Biochemist: The target is a gammaproteobacterial protein of the polyketide cyclase/dehydrase and lipid transport family: MEQPDVKVETDISAKPSKVWSIISNFSKWNVWHANSVRVVTSEGLPQKLYTQMAGVSVWFNLRKVKTIDEQYLEWTGSFPFTEVLLNGTRKFTLTEVSENSCKLTQEETFGGLLSFLFKSKLSTKYQIRYQLHNEKIKALAELKI

The starting minibinder has 68 residues: SDEEFLKELAEAIKDLVNSVMNKAVKDLKENEEERSPEEIEELKEQIESQQKVVEKLIEELEEDAEDQ

Folding the sequences together gives this model.
Amino acid sequence: MEQPDVKVETDISAKPSKVWSIISNFSKWNVWHANSVRVVTSEGLPQKLYTQMAGVSVWFNLRKVKTIDEQYLEWTGSFPFTEVLLNGTRKFTLTEVSENSCKLTQEETFGGLLSFLFKSKLSTKYQIRYQLHNEKIKALAELKI
Amino acid sequence: SDEEFLKELAEAIKDLVNSVMNKAVKDLKENEEERSPEEIEELKEQIESQQKVVEKLIEELEEDAEDQ
């Protein structure tokens, strides 16, 4: 399998459970997400992602959601009606490094016509964006309280 | 020239995207009975926003080429 279009990794001096509590709290994603964001859930299952792309507010249907507590979150987000235009599979992976440290990996692979036409641009934009997300999650997880 | 090629490519991309969008609008109209008025309005707004995303990506691509 080819490399993902986006891959960022960040070492965090906190337990995987602390980092997971931040990632899995969908109602608070706006705290660490760089752009305006809202995850809509139904009985705890993510259904829609409202976010910004190129400074424009859009939303994605979320499907193929997979979670493993304290380890993994995956979903495929698609433009509603026009999945052929854009979709993406986003992954969060937490790897325990030591007793009180872990590595957070975010990946995404884009699909659809816009991915074909603008792959380099999208990869660059989302590499930067997801690195900023990791840094904010790191800062929150490493807070001493 | 390279600039003329990029302009032609950008227009072709816009045409292809518009074709996809027009099909989506047609499908929305043909199936509007299955959705509430609120869902229909949200989807129309989303299609307009998707078009704006494409326009911004094309604009950024053209700007990168000019900076080369």

Where do they meet?

Structural biologist: Two binder helices cover the target's strand around Trp59, its loop from Phe79 to Thr82, and its hydrophobic stretch from Leu113 to Phe118. All structures and binding outcomes here are computed, not measured. Each design is built on and compared with the best so far, the reference.

Biochemist: Binder Ile13 and Leu61 touch target Phe118, while Ala24 and Leu43 touch target Phe81. Do I13W, A24W, L43S and L61Y together destabilize the association?

Structural biologist: Yes, it is predicted to be less stable. The new aromatics all find contacts, but Ser43 only grazes target Phe81, and binder Leu28 loses it. Uncovering that ring may be the cost.

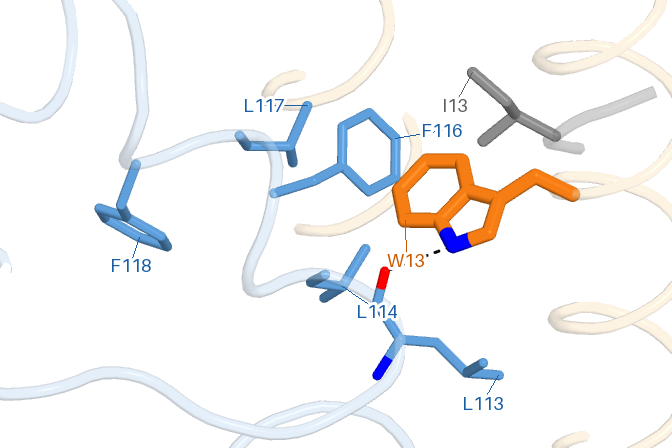
I13W beside target Leu113, Leu114 and Phe116, with the old side chain gray, the new orange and the target blue. In every panel, a dashed line is a polar contact in that particular model; the text follows the consensus of the predictions, so the two can differ.

Biochemist: Binder Gln50 touches target Phe79 and hydrogen-bonds to Thr82. Does Q50E, with I13S and L61F at the Phe118 contacts, make a better binder?

Structural biologist: Yes, a better one in the predictions, and it becomes the reference. Glu50 hydrogen-bonds to the target's Phe81 and Thr82 backbone and Thr82 side chain. Ser13 meets target Leu114, and Phe61 meets Leu117. A carboxylate plausibly suits the loop's hydrogen-bond donors, though no mutation is isolated.

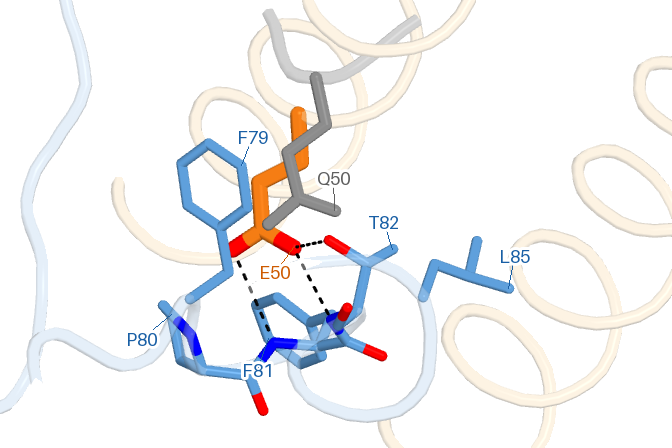
Q50E with target Phe79, Pro80, Phe81 and Thr82.

Biochemist: Binder Glu60 touches target Lys121 and forms a salt bridge with Lys125. Does E60Q bind more tightly?

Structural biologist: No, about as tightly, as modelled. Gln60 loses the bridge and just brushes Lys121, suggesting that the charge pair adds little.

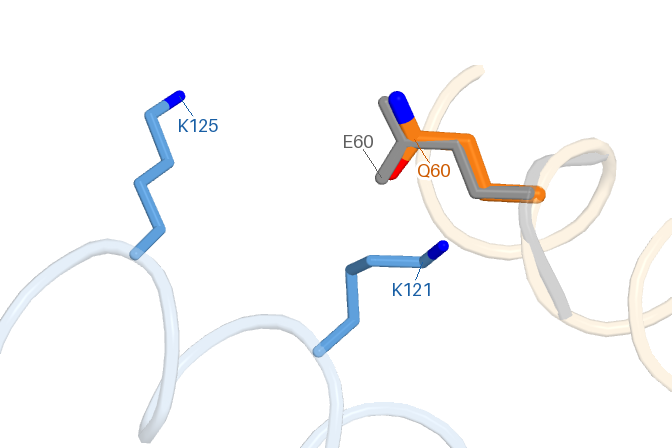
E60Q near target Lys121 and Lys125.

Biochemist: Binder Leu9 touches target Phe116 and Leu117, Ser49 hydrogen-bonds to the target's Ser57 backbone, and Ile58 meets target Phe118. Is combining L9F, S49L and I58M neutral?

Structural biologist: No, it is predicted to be detrimental. Phe9 keeps only Leu117, which Met58 also reaches, and Leu49 trades its hydrogen bond for contact with target Val56. Either loss could matter.

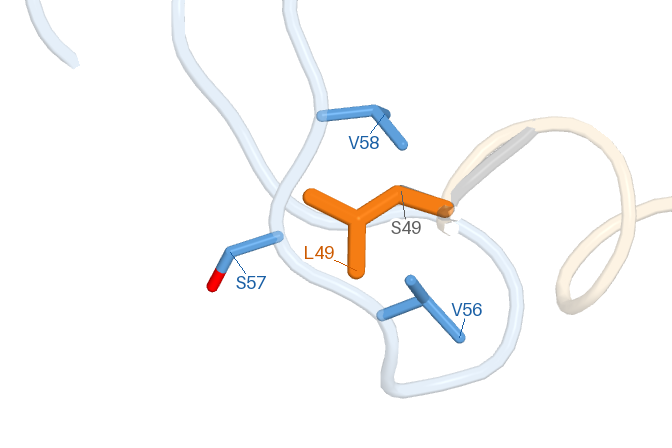
S49L beside target Val56, Ser57 and Val58.

Biochemist: Binder Ile47 rests on target Phe81, beside Glu50's hydrogen bonds. Are L9I, I47S and E50D likely to gain or lose affinity?

Structural biologist: A large loss is expected. Ile9 loses target Phe116, Ser47 still touches Phe81, and Asp50 retains only Phe79. Aspartate is probably too short to hydrogen-bond to the loop, despite its matching charge.

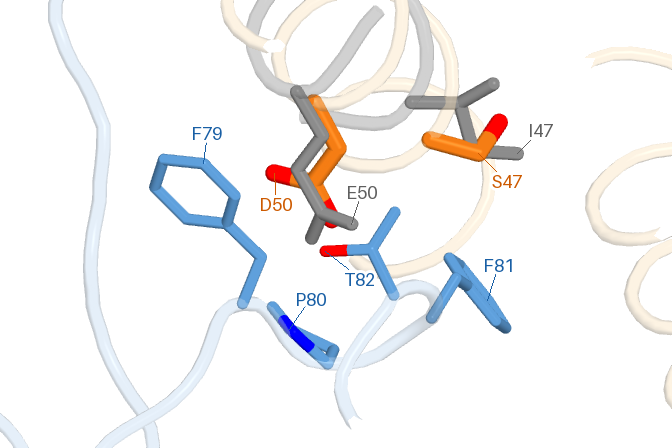
E50D and I47S against target Phe79 through Thr82.

Biochemist: Binder Ser13 touches target Leu114, Met21 touches Thr82, and Leu57 touches Phe118 and Leu122. How do S13W, M21T and L57F affect binding strength?

Structural biologist: Predicted strength hardly changes. Trp13 adds target Phe116 and Phe57 adds target Met53 and Leu86, but Thr21 scarcely reaches Thr82 and binder Leu9 loses its contacts. Gains and losses may cancel.

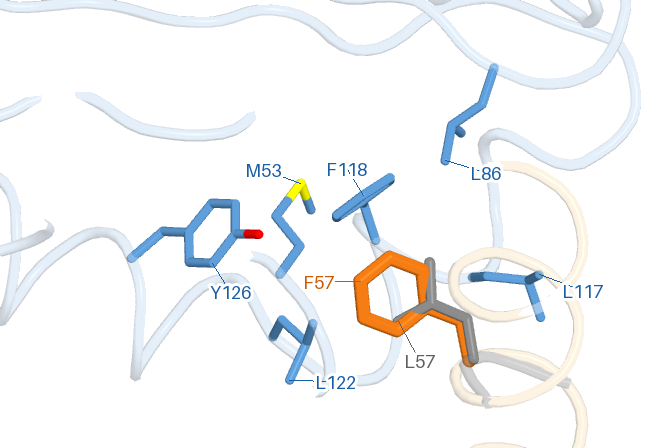
L57F among target Met53, Leu86, Phe118 and Leu122.

Biochemist: Binder Gln46 hydrogen-bonds to target Trp59, Phe61 touches Leu117, and Asp64 pairs with Lys121. Do Q46L, F61H and D64A make the complex less stable?

Structural biologist: Yes, far less stable by prediction. No reliable binding geometry emerges, so the new contacts are unknown. Leucine's side chain cannot hydrogen-bond and alanine cannot form a salt bridge, which may contribute.

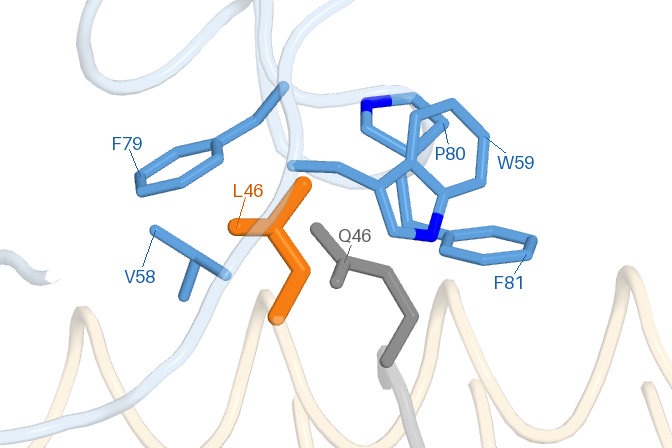
Q46L laid onto the earlier design's pose, near target Trp59, Pro80 and Phe81.

Biochemist: Binder Leu43 and Ile47 both contact target Phe81, and Ser13 contacts Leu114. Is the S13F, L43I, I47W design a better binder?

Structural biologist: No, it is computed to be far poorer. Phe13 shifts to target Phe116. Ile43 keeps Phe81, but Trp47 only skims it and binder Ala24 loses it. Tryptophan may be too bulky there.

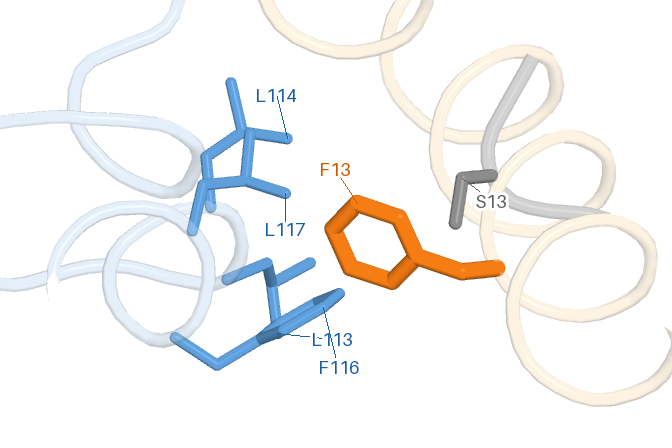
S13F near target Leu113, Leu114, Phe116 and Leu117.

Biochemist: Does E60R, reversing the binder charge paired with target Lys125, tighten binding?

Structural biologist: No, predicted binding is about as tight. Arg60 touches target Leu122 and sits near the positive Lys125, again suggesting that charge matters little here.

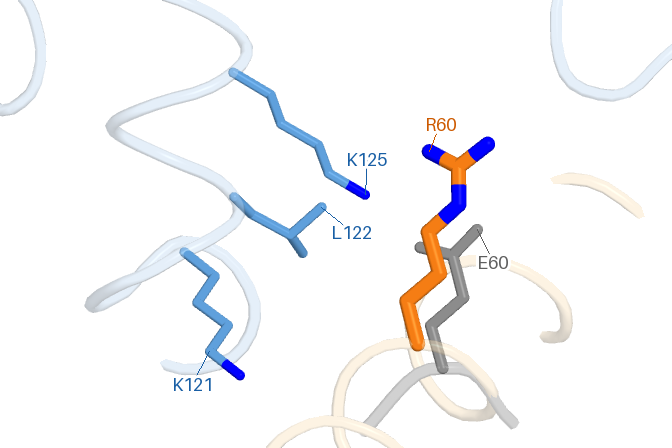
E60R with target Lys121, Leu122 and Lys125.

Biochemist: Binder Leu16 touches target Leu85 and Leu114, Glu50 holds the loop, and Leu57 meets Phe118 and Leu122. Are L16Y, E50L and L57A neutral together?

Structural biologist: No, they are strongly detrimental in the model. Tyr16 moves to target Val84, Leu50 keeps only Phe79, and Ala57 loses Leu122. Losing both hydrogen bonds and hydrophobic contact probably explains it.

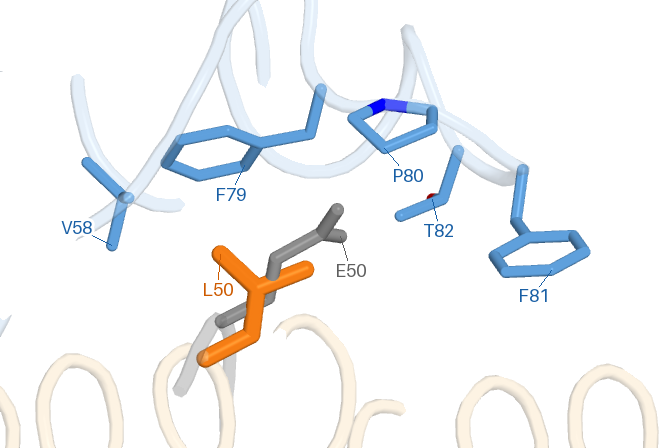
E50L beside target Val58 and Phe79 through Thr82.

Biochemist: Binder Lys52 touches target Val56, and Ile58 touches Phe118. Would K52E and I58M, with Q46L and E50D at the hydrogen-bonding positions, gain or lose affinity?

Structural biologist: They are expected to lose a great deal, and the binder cannot be placed with confidence. Disrupting the bonds to both target Trp59 and the loop is a plausible cause.

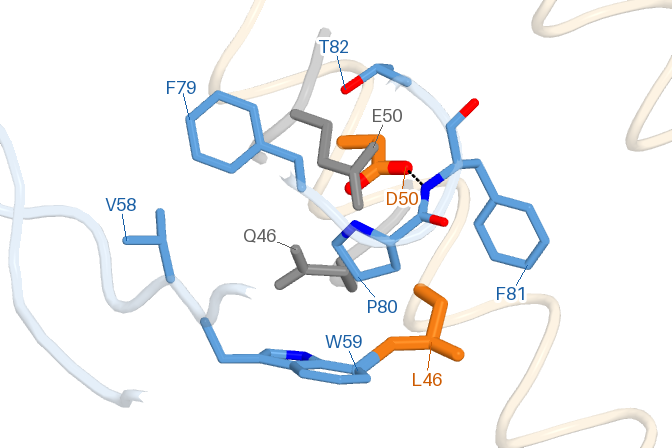
E50D and Q46L near target Trp59 and Phe79 through Thr82.

Biochemist: Does I47A alone, trimming a binder contact with target Phe81, destabilize the association?

Structural biologist: No, predicted stability is about the same. Ala47 still touches Phe81, and binder Met21 now reaches it too, so isoleucine's bulk seems dispensable.

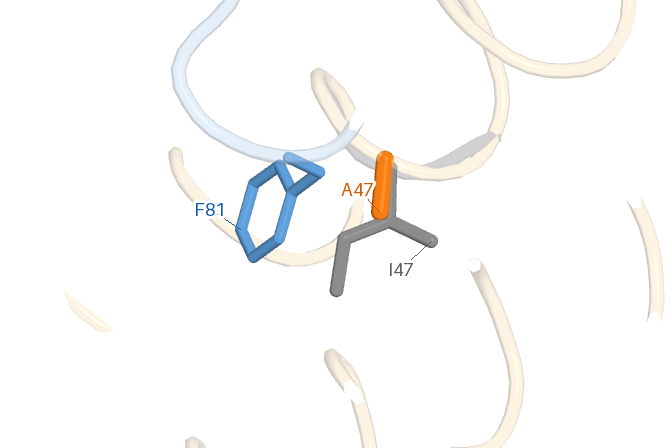
I47A beside target Phe81.

Biochemist: Binder Asp2, Asp27 and Leu28 make no consistent target contact. Do D2K, D27Y and L28R give a better binder?

Structural biologist: No, it is predicted to be on par with the reference. Tyr27 grazes target Phe81 and the others stay uninvolved, so these positions appear peripheral.

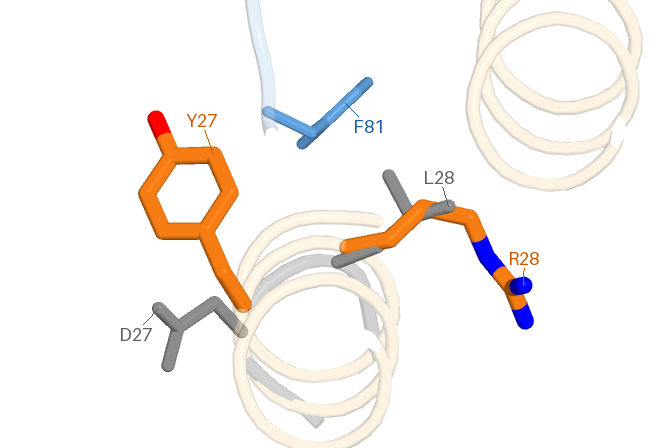
D27Y and L28R with target Phe81.

Biochemist: Binder Lys52 lies against target Val56. Does K52Q bind more tightly?

Structural biologist: No, modelled binding is much the same. Gln52 hardly reaches Val56, so that contact probably contributes little.

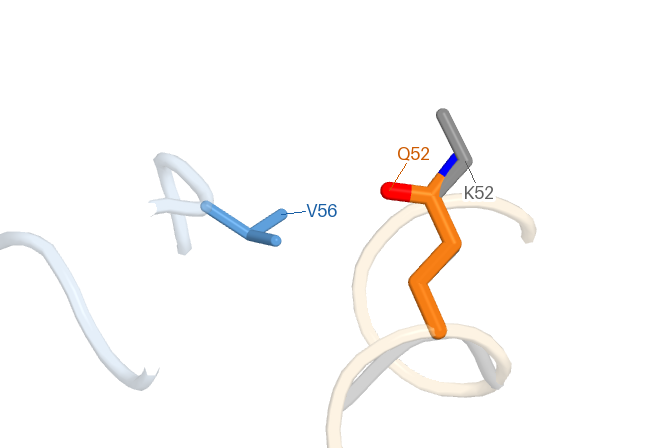
K52Q near target Val56.

Biochemist: Binder Val54 touches target Phe118. Is V54L neutral?

Structural biologist: No, it is predicted to be beneficial, and this design becomes the reference. Leu54 keeps Phe118 and adds target Thr82 and Leu86. This lone mutation earns the credit, probably by filling space between the loop and the hydrophobic stretch.

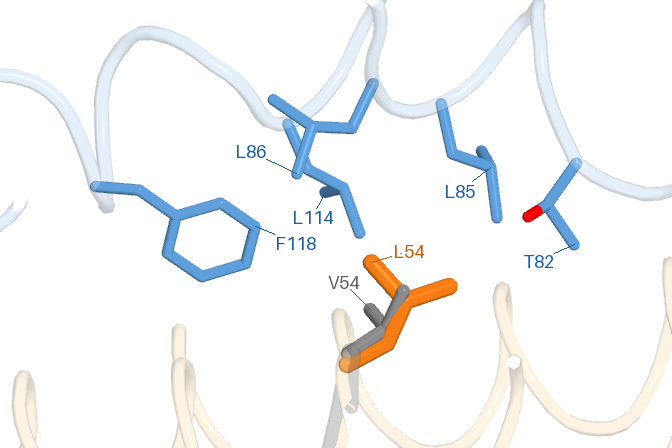
V54L among target Thr82, Leu85, Leu86 and Phe118.

Biochemist: Binder Val53 touches target Met53, Val56 and Phe79, and Leu43 touches Phe81. Binder Glu34 and Glu45 lack lasting contacts. What do E34K, L43M, E45D and V53Y do to binding strength?

Structural biologist: Predicted strength increases, making this the reference. Tyr53 lies against target Met53 and Phe79, Met43 keeps Phe81, Asp45 brushes Val56, and Lys34 stays free. The larger tyrosine may cover its partners better, but some hydrogen bonds disappear elsewhere, and the contacts don't clearly explain the gain.

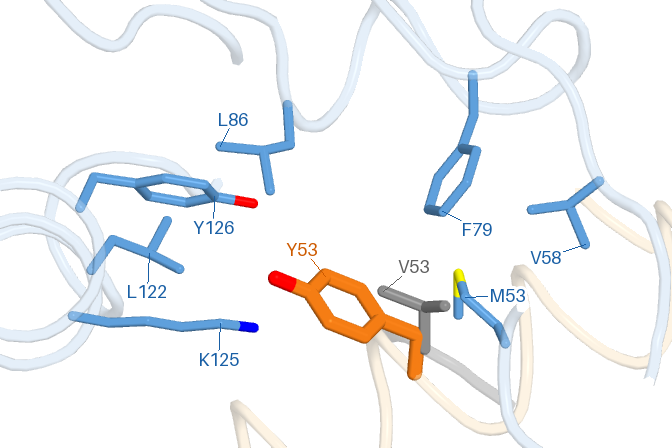
V53Y with target Met53, Val58, Phe79 and Leu86.

Biochemist: Which design is best overall?

Structural biologist: That one, predicted to bind far better than the start. It carries I13S, E34K, L43M, E45D, Q50E, V53Y, V54L and L61F: SDEEFLKELAEASKDLVNSVMNKAVKDLKENEEKRSPEEIEEMKDQIESEQKYLEKLIEEFEEDAEDQ

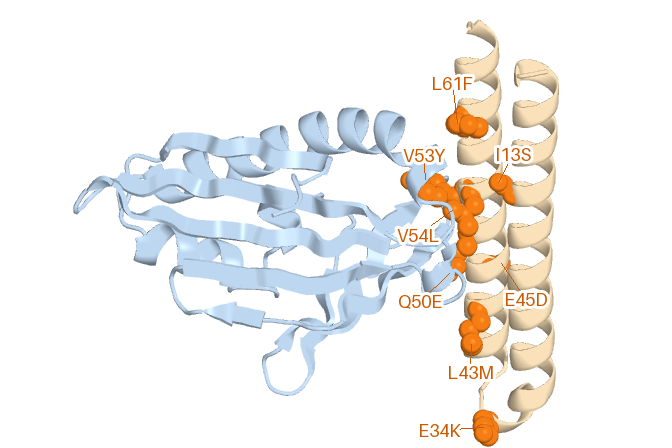
The final complex, with the target pale blue, the binder pale orange and side chains differing from the start as orange spheres.

Biochemist: What does this target want from a binder?

Structural biologist: The predictions favor polar anchors surrounded by hydrophobic contacts. Binder Glu50 hydrogen-bonds to the target loop at Phe81 and Thr82, and Gln46 to the target's Trp59 backbone. Binder Met21, Ala24, Met43 and Ile47 surround target Phe81, with alanine sufficient at 47.

Leucine is favored over valine at binder position 54, next to Tyr53 on target Met53 and Phe79. Binder Leu9, Leu16, Leu57, Ile58 and Phe61 supply nonpolar cover from target Leu114 to Leu122. Binder positions 2, 27, 28, 52 and 60 tolerate changes in charge.

The predictions disfavor aspartate or leucine at binder position 50, leucine at 46, and combinations that uncover target Phe81, although each warning comes from designs with several mutations.